# Changes to a minibinder against a Hymenobacter PKD domain-containing protein

The target was a PKD domain-containing protein from Hymenobacter: MRPPFLFRPAMLATGILLFAACSKKPEACFSVDKGSLSTKVNEEIQLNATCSNDADSYAWEYGDGAIEAGAIVKHKYVRAGTYTVKMTAKGDGKSDTASKEVVIQ

The starting design was a 91-residue minibinder: SRERAARAVREAIEEMREAARNGGEGGAELRAEMVDQYRDIVRVVSSDELRRFLRELRELARLVKDNPGLRDLKDAIVVFEFAIEKELEAR

Predicted complex (target, then binder):
């Protein structure tokens, strides 16, 4: 004899839908504060993401395999080439990206 | 080895938890360590373990995100999350 199954799911009493609160999507923005996007091997540049909107954190891909986090970061490239720097602004479970090319001679 | 790499990641996450409890003490040094070491370590950890570590890091990031005194710790957590996300995307 198997035990009786004694509980039943409660029926929802109302047709009221709870809407998720709208969250703002981050808007990614960054600039070069120090140095230039066209510069030489081993010269440091400073990148600044504080022009972004609605962001809690910032992640960077420098295009040479290096990554970093922070609103203001510094980097130098050790080989000549053309790189894509990508910044991802994150907030409220959402993200946005901005990219710029860097030419290193 | 894969086991040694997974242990190193777990130890790093525990150091981050301790820094969060002590008001962010050592966060700048921890951030620098994560930037220097993340590429080698995460590449050898299994995808299942990376997904588990990512969940832990995301939870810790939520705990610290609104505290300006924990900014360096937050950046350490974020760079580690990002490294794991990029490794998983590449697989």

Every structure and binding outcome described here was predicted by computer, and none was measured.

Mutant 1. Changing the binder's arginine 31 to valine and aspartate 75 to glutamate sharply decreased predicted affinity relative to the starting design, the first baseline. From helix 2, Arg31 had formed a salt bridge with target Glu68 and a hydrogen bond to the backbone of target Ala69. Valine, short and uncharged, made no lasting contact. On helix 4, Glu75 still lay against Ala69, as the aspartate had, and also reached target Gly70. Losing the arginine was the likelier cause, although the changes were not tested separately.

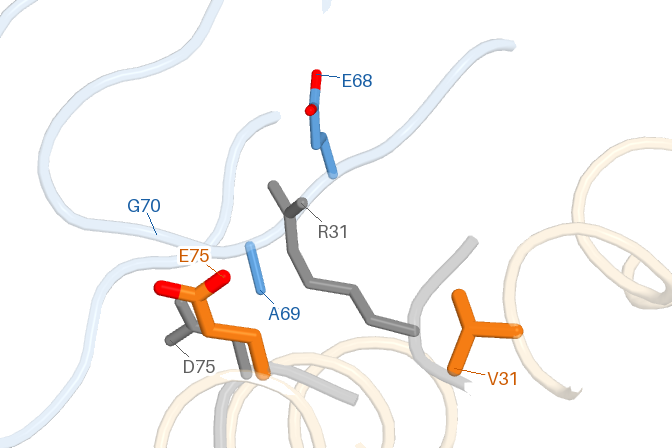
Arginine 31 to valine and aspartate 75 to glutamate near target Glu68, Ala69 and Gly70, with old side chains in gray, new ones in orange and target residues in blue. In every panel, a dashed line is a polar contact in that particular model; the text counts only contacts that most of the models share.

Mutant 2. Changing arginine 39 to glutamine, on binder helix 2, increased predicted affinity. The arginine had only grazed target Gly65 and Ile67. Glutamine donated a hydrogen bond to the backbone of Gly65, in a loop, and rested against Ile67 on the adjoining strand. Its shorter side chain probably placed a polar tip at a better distance from that backbone. This mutant became the baseline.

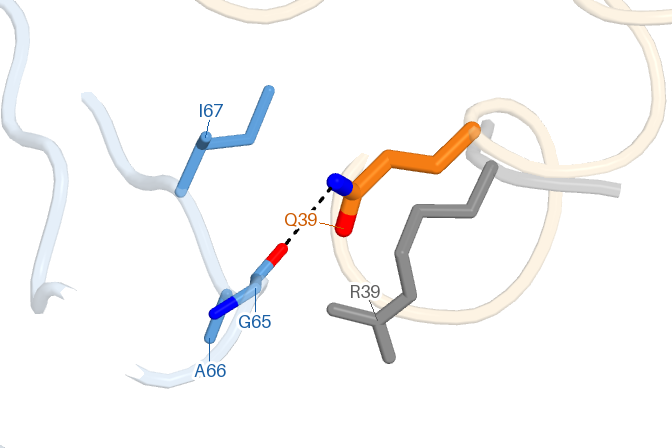
Arginine 39 to glutamine beside target Gly65, Ala66 and Ile67.

Mutant 3. With the binder's valine 35 and valine 79 each changed to alanine, predicted affinity decreased. Val35 had been only marginally in touch with target Ile67 and Glu68, but Val79, on helix 4, had sat snugly against Ile67, Glu68 and Ala69. The alanines merely brushed this strand, and binder Gln39 lost its hydrogen bond to target Gly65. Trimming nonpolar side chains buries less surface, which may have loosened the fit. The baseline was kept.

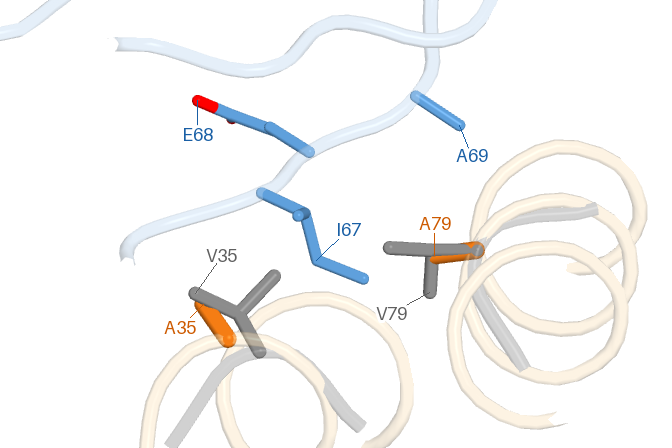
Valine 35 to alanine and valine 79 to alanine near target Ile67, Glu68 and Ala69.

Mutant 4. The binder's glutamine 39 to phenylalanine brought a large decrease in predicted affinity. The ring still leaned on target Ile67, but it had no polar group to bond with the backbone of target Gly65. Binder Val79 also lost its packing against target Ala69. Together with the earlier arginine, this suggested that position 39 needed a well-placed hydrogen bond more than bulk. Gln39 stayed.

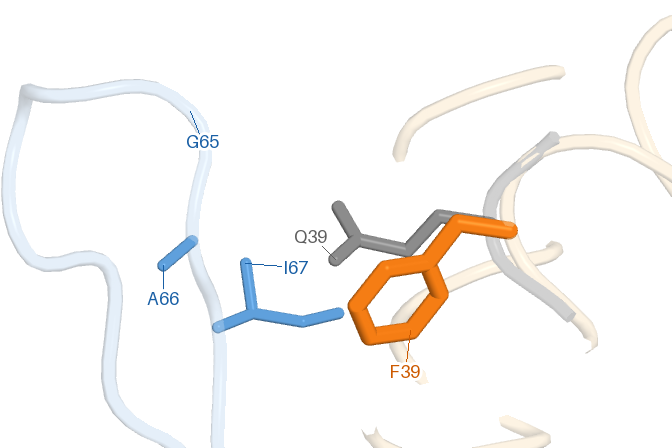
Glutamine 39 to phenylalanine beside target Gly65, Ala66 and Ile67.

Mutant 5. Lysine 74 to histidine and valine 78 to tryptophan, both on binder helix 4, decreased predicted affinity steeply. Lys74 had hydrogen-bonded to the backbone of target Asp56, while Val78 had fitted against target Ser57 and Ala69. The mutant could not be placed reliably on the target, so its contacts were unknown. Histidine may have been too short for the bond, or tryptophan too large for a close-fitting spot. Neither was carried forward.

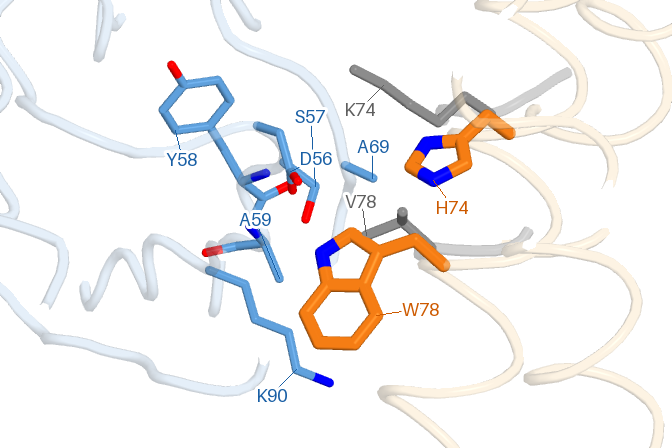
Lysine 74 to histidine and valine 78 to tryptophan, with target Asp56, Ser57, Ala59 and Ala69.

Mutant 6. When the binder's valine 79 was changed to arginine and phenylalanine 82 to aspartate, predicted affinity decreased greatly. Val79 had covered target Ile67, Glu68 and Ala69, and Phe82, a turn further along helix 4, had covered target Ala59, Glu61 and Ile67. No trustworthy binding arrangement emerged for the mutant. Burying charged groups on a largely nonpolar patch is costly, and the aspartate might also have repelled Glu61. The baseline stood.

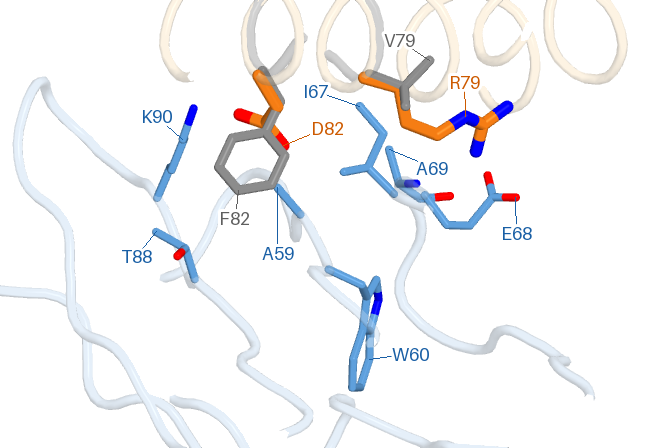
Valine 79 to arginine and phenylalanine 82 to aspartate, laid onto the earlier design's pose near target Ala59, Ile67, Glu68 and Ala69.

Mutant 7. Glutamate 81 to tyrosine, on binder helix 4, caused a large decrease in predicted affinity. Glu81 had made only glancing contact with target Lys90, and the mutant's position on the target was uncertain. So slight a contact did not explain so large an effect. The negative charge may have helped attract Lys90 or stabilize the binder's own helix. Glu81 was retained.

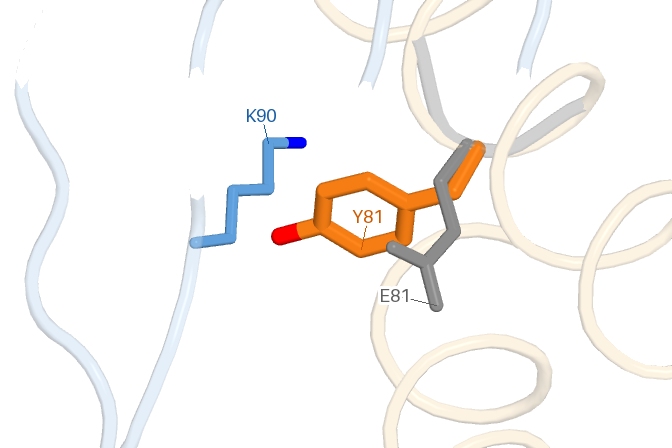
Glutamate 81 to tyrosine, laid onto the earlier design's pose near target Lys90.

Mutant 8. Changing the binder's phenylalanine 82 to leucine and glutamate 85 to lysine decreased predicted affinity by a wide margin. Leucine kept contact with target Glu61 and Ile67 but no longer reached Ala59. Glu85 had formed a salt bridge with target Lys90, whereas Lys85 put like charges close together, a probable source of repulsion. Other contacts shifted too: binder Lys65 switched its salt bridge from target Asp56 to Asp92, and binder Val78 moved from target Ser57 to Ala59. Binder Glu81 paired with Lys90, and binder Gln39 lost its backbone bond. Both changes were dropped.

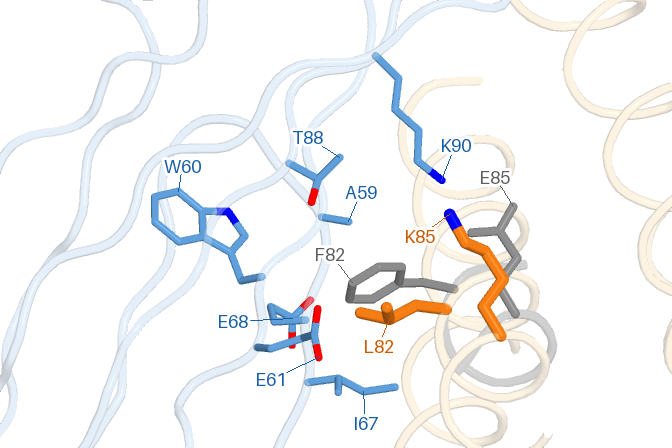
Phenylalanine 82 to leucine and glutamate 85 to lysine, with target Ala59, Glu61, Ile67 and Lys90.

Mutant 9. The binder's valine 78 to leucine, paired with glutamate 81 to asparagine, strongly decreased predicted affinity. Val78 had nestled against target Ser57 and Ala69, and Glu81 had lain just within reach of target Lys90. The new complex was too uncertain for its contacts to be read. It echoed mutants 5 and 7 in enlarging position 78 and removing the charge at 81, and either could have been responsible. The baseline was unchanged.

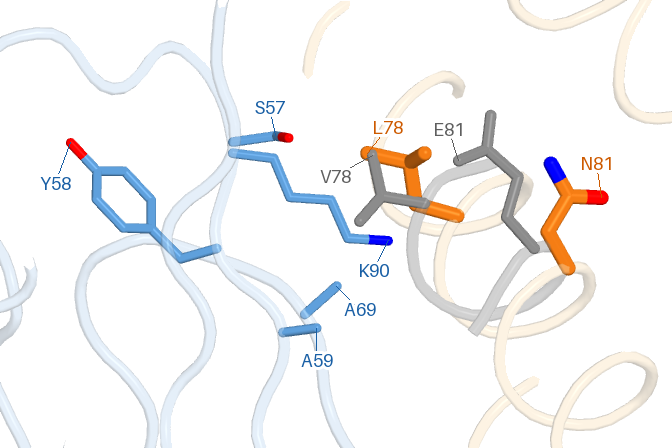
Valine 78 to leucine and glutamate 81 to asparagine, with target Ser57, Ala69 and Lys90.

Mutant 10. After the binder's valine 79 was changed to phenylalanine and glutamate 81 to arginine, predicted affinity decreased. Phe79 lay on target Ile67 and Glu68 but lost the valine's contact with Ala69, and Arg81 gave up the faint contact with target Lys90. Binder Val35 settled onto Glu68, while binder Lys65 lost its salt bridge to target Asp56. The ring may have shifted the helix, though the reversed charge at 81 could also have mattered. Neither change was kept.

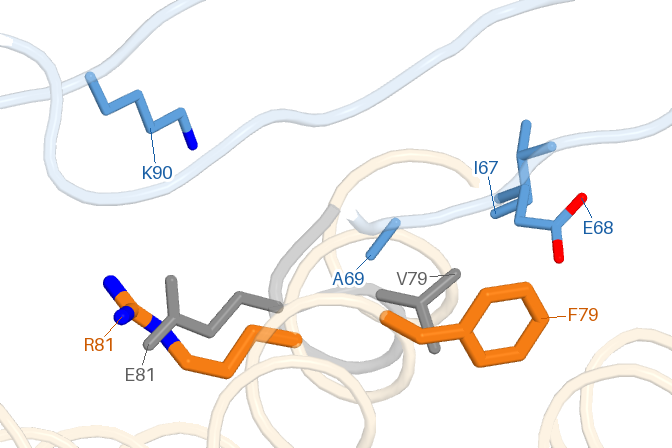
Valine 79 to phenylalanine and glutamate 81 to arginine, with target Ile67, Glu68, Ala69 and Lys90.

Mutant 11. With the binder's valine 35 changed to arginine and aspartate 72 to glutamine, predicted affinity increased. Where the valine had just skimmed target Ile67 and Glu68, Arg35 packed along Glu68 and formed a salt bridge with it. This acidic residue could now pair with binder Arg31 and Arg35, a helical turn apart. Position 72 had no persistent target contact before or after, so the arginine was the more plausible source of the gain. Both changes entered the baseline.

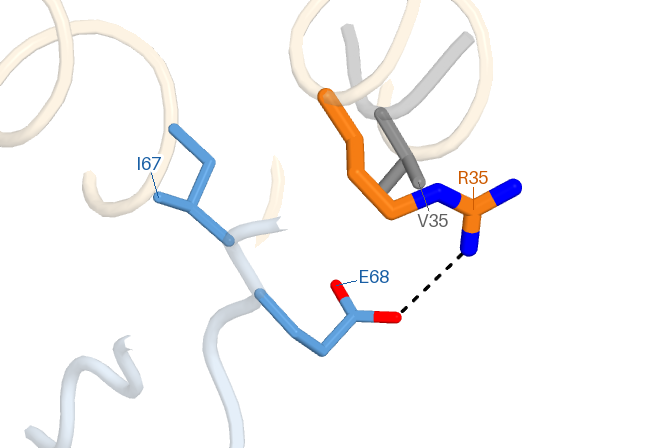
Valine 35 to arginine beside target Ile67 and Glu68.

Mutant 12. Changing the binder's aspartate 75 and glutamate 85 each to glutamine produced a steep decrease in predicted affinity. Asp75 had rested on target Ala69, but Gln75 only brushed Ala69 and Gly70. Gln85, nearly the same shape as glutamate but neutral, lost the salt bridge to target Lys90. As in mutant 8, this suggested a role for the negative charge at 85, although the looser fit at 75 may have contributed. Both acidic residues stayed.

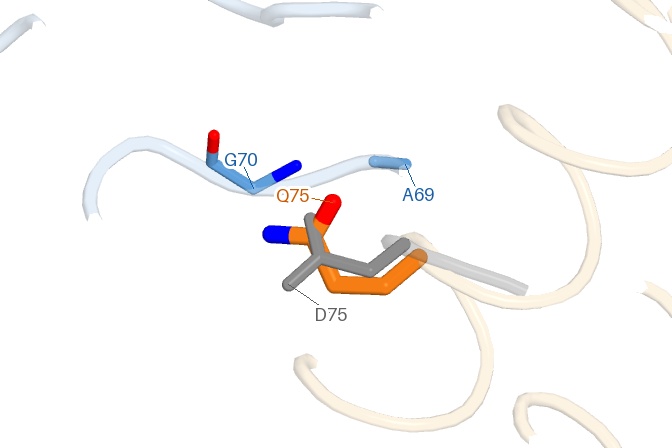
Aspartate 75 to glutamine beside target Ala69 and Gly70.

Mutant 13. The binder's glutamate 15 to arginine and alanine 61 to phenylalanine together increased predicted affinity. Position 15, on helix 1, did not engage the target in either form. On helix 3, Ala61 had made no stable contact, but the phenylalanine reached across to pack on target Asp56 and Ser57. The ring probably helped by burying more surface at the edge of the site, though an indirect effect of Arg15 was not excluded. This mutant became the baseline.

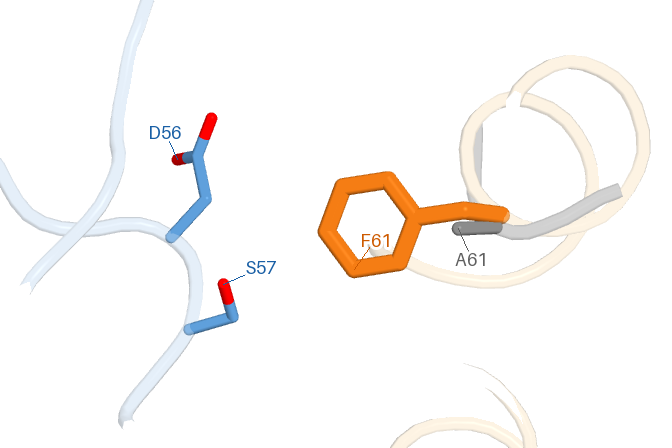
Alanine 61 to phenylalanine beside target Asp56 and Ser57.

Mutant 14. Changing the binder's arginine 35 to valine and phenylalanine 61 to alanine decreased predicted affinity sharply. The salt bridge from position 35 to target Glu68 disappeared, as did the ring's packing on target Asp56 and Ser57. Because binder Arg15 and Gln72 were still present, this supported crediting the earlier gains to Arg35 and Phe61 as a pair, without revealing the share of each. The baseline kept both.

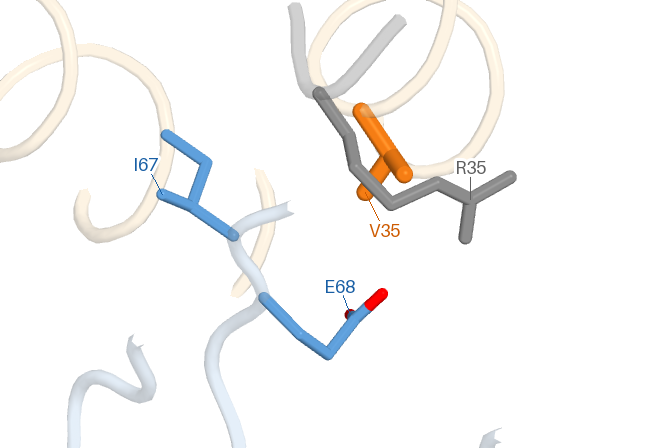
Arginine 35 to valine beside target Ile67 and Glu68.

Mutant 15. Lysine 65 to methionine, on binder helix 3, left predicted affinity essentially unchanged. In this baseline Lys65 no longer formed a salt bridge with target Asp56 and only grazed it. Methionine packed against that residue, perhaps trading a weak charge attraction for a similarly modest packing benefit. Lys65 was retained.

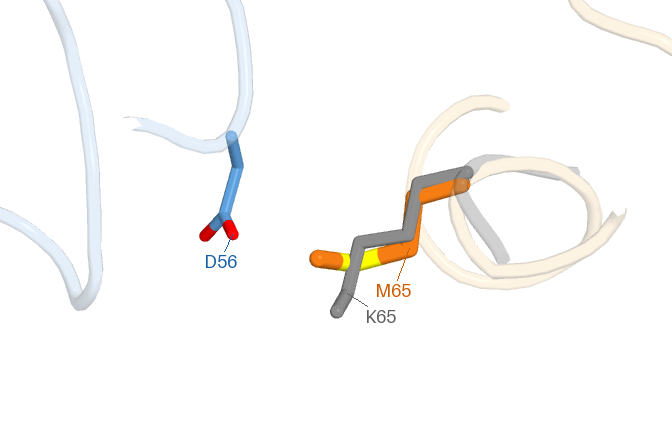
Lysine 65 to methionine beside target Asp56.

Mutant 16. When the binder's lysine 74 was changed to phenylalanine and phenylalanine 82 to isoleucine, predicted affinity decreased greatly. Phe74 could not make the lysine's hydrogen bond to the backbone of target Asp56 and scarcely met that residue. Ile82 still touched target Ala59, Glu61 and Ile67, but binder Lys86 lost its salt bridge to Glu61. A regained hydrogen bond from binder Arg31 to target Ala69 and a salt bridge from binder Glu81 to target Lys90 evidently did not compensate. The lost polar contacts and the smaller side chain at 82 were both plausible causes. The baseline stood.

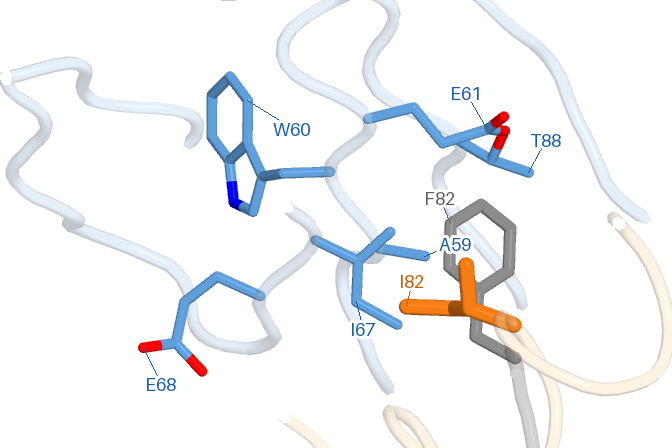
Phenylalanine 82 to isoleucine, with target Ala59, Glu61 and Ile67.

The best design overall was mutant 13, which carried Arg15, Arg35, Gln39, Phe61 and Gln72. Its predicted affinity was far higher than the starting design's, and its interface was modelled with confidence. Its sequence was: SRERAARAVREAIERMREAARNGGEGGAELRAEMRDQYQDIVRVVSSDELRRFLRELRELFRLVKDNPGLRQLKDAIVVFEFAIEKELEAR

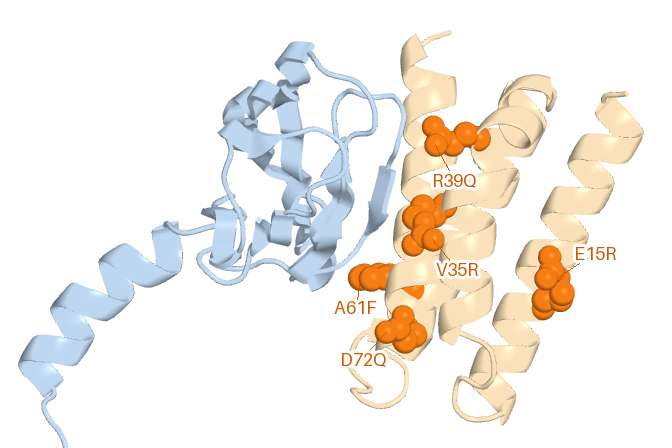
The whole final complex, with the target in pale blue, the binder in pale orange and the side chains that differ from the start as orange spheres.

On this target, the predictions favored a close-fitting nonpolar center on binder helix 4. Small branched valines at 78 and 79 and an aromatic ring at 82 covered the strand surface around target Ser57, Ala59, Ile67 and Ala69, with binder Asp75 also resting on Ala69. Binder Phe61 extended the packing to target Asp56 and Ser57.

Around that center, they favored complementary charges: binder Arg31 and Arg35 for target Glu68, binder Lys86 for target Glu61, and binder Glu85, with Glu81 nearby, for target Lys90. They also favored hydrogen-bond donors that reached the target's backbone, namely binder Gln39 for Gly65 and binder Lys74 for Asp56. Binder position 65 accepted either lysine or methionine.

The changes to avoid, by these predictions, were enlarging binder position 78, replacing Val79 or Phe82 with charged or differently sized residues, removing the negative charge at 81 or 85, and giving up the polar side chains at 31, 39 or 74. Most were tested in pairs, so the evidence for individual positions was firmest at 39 and 81, where single changes lowered predicted affinity.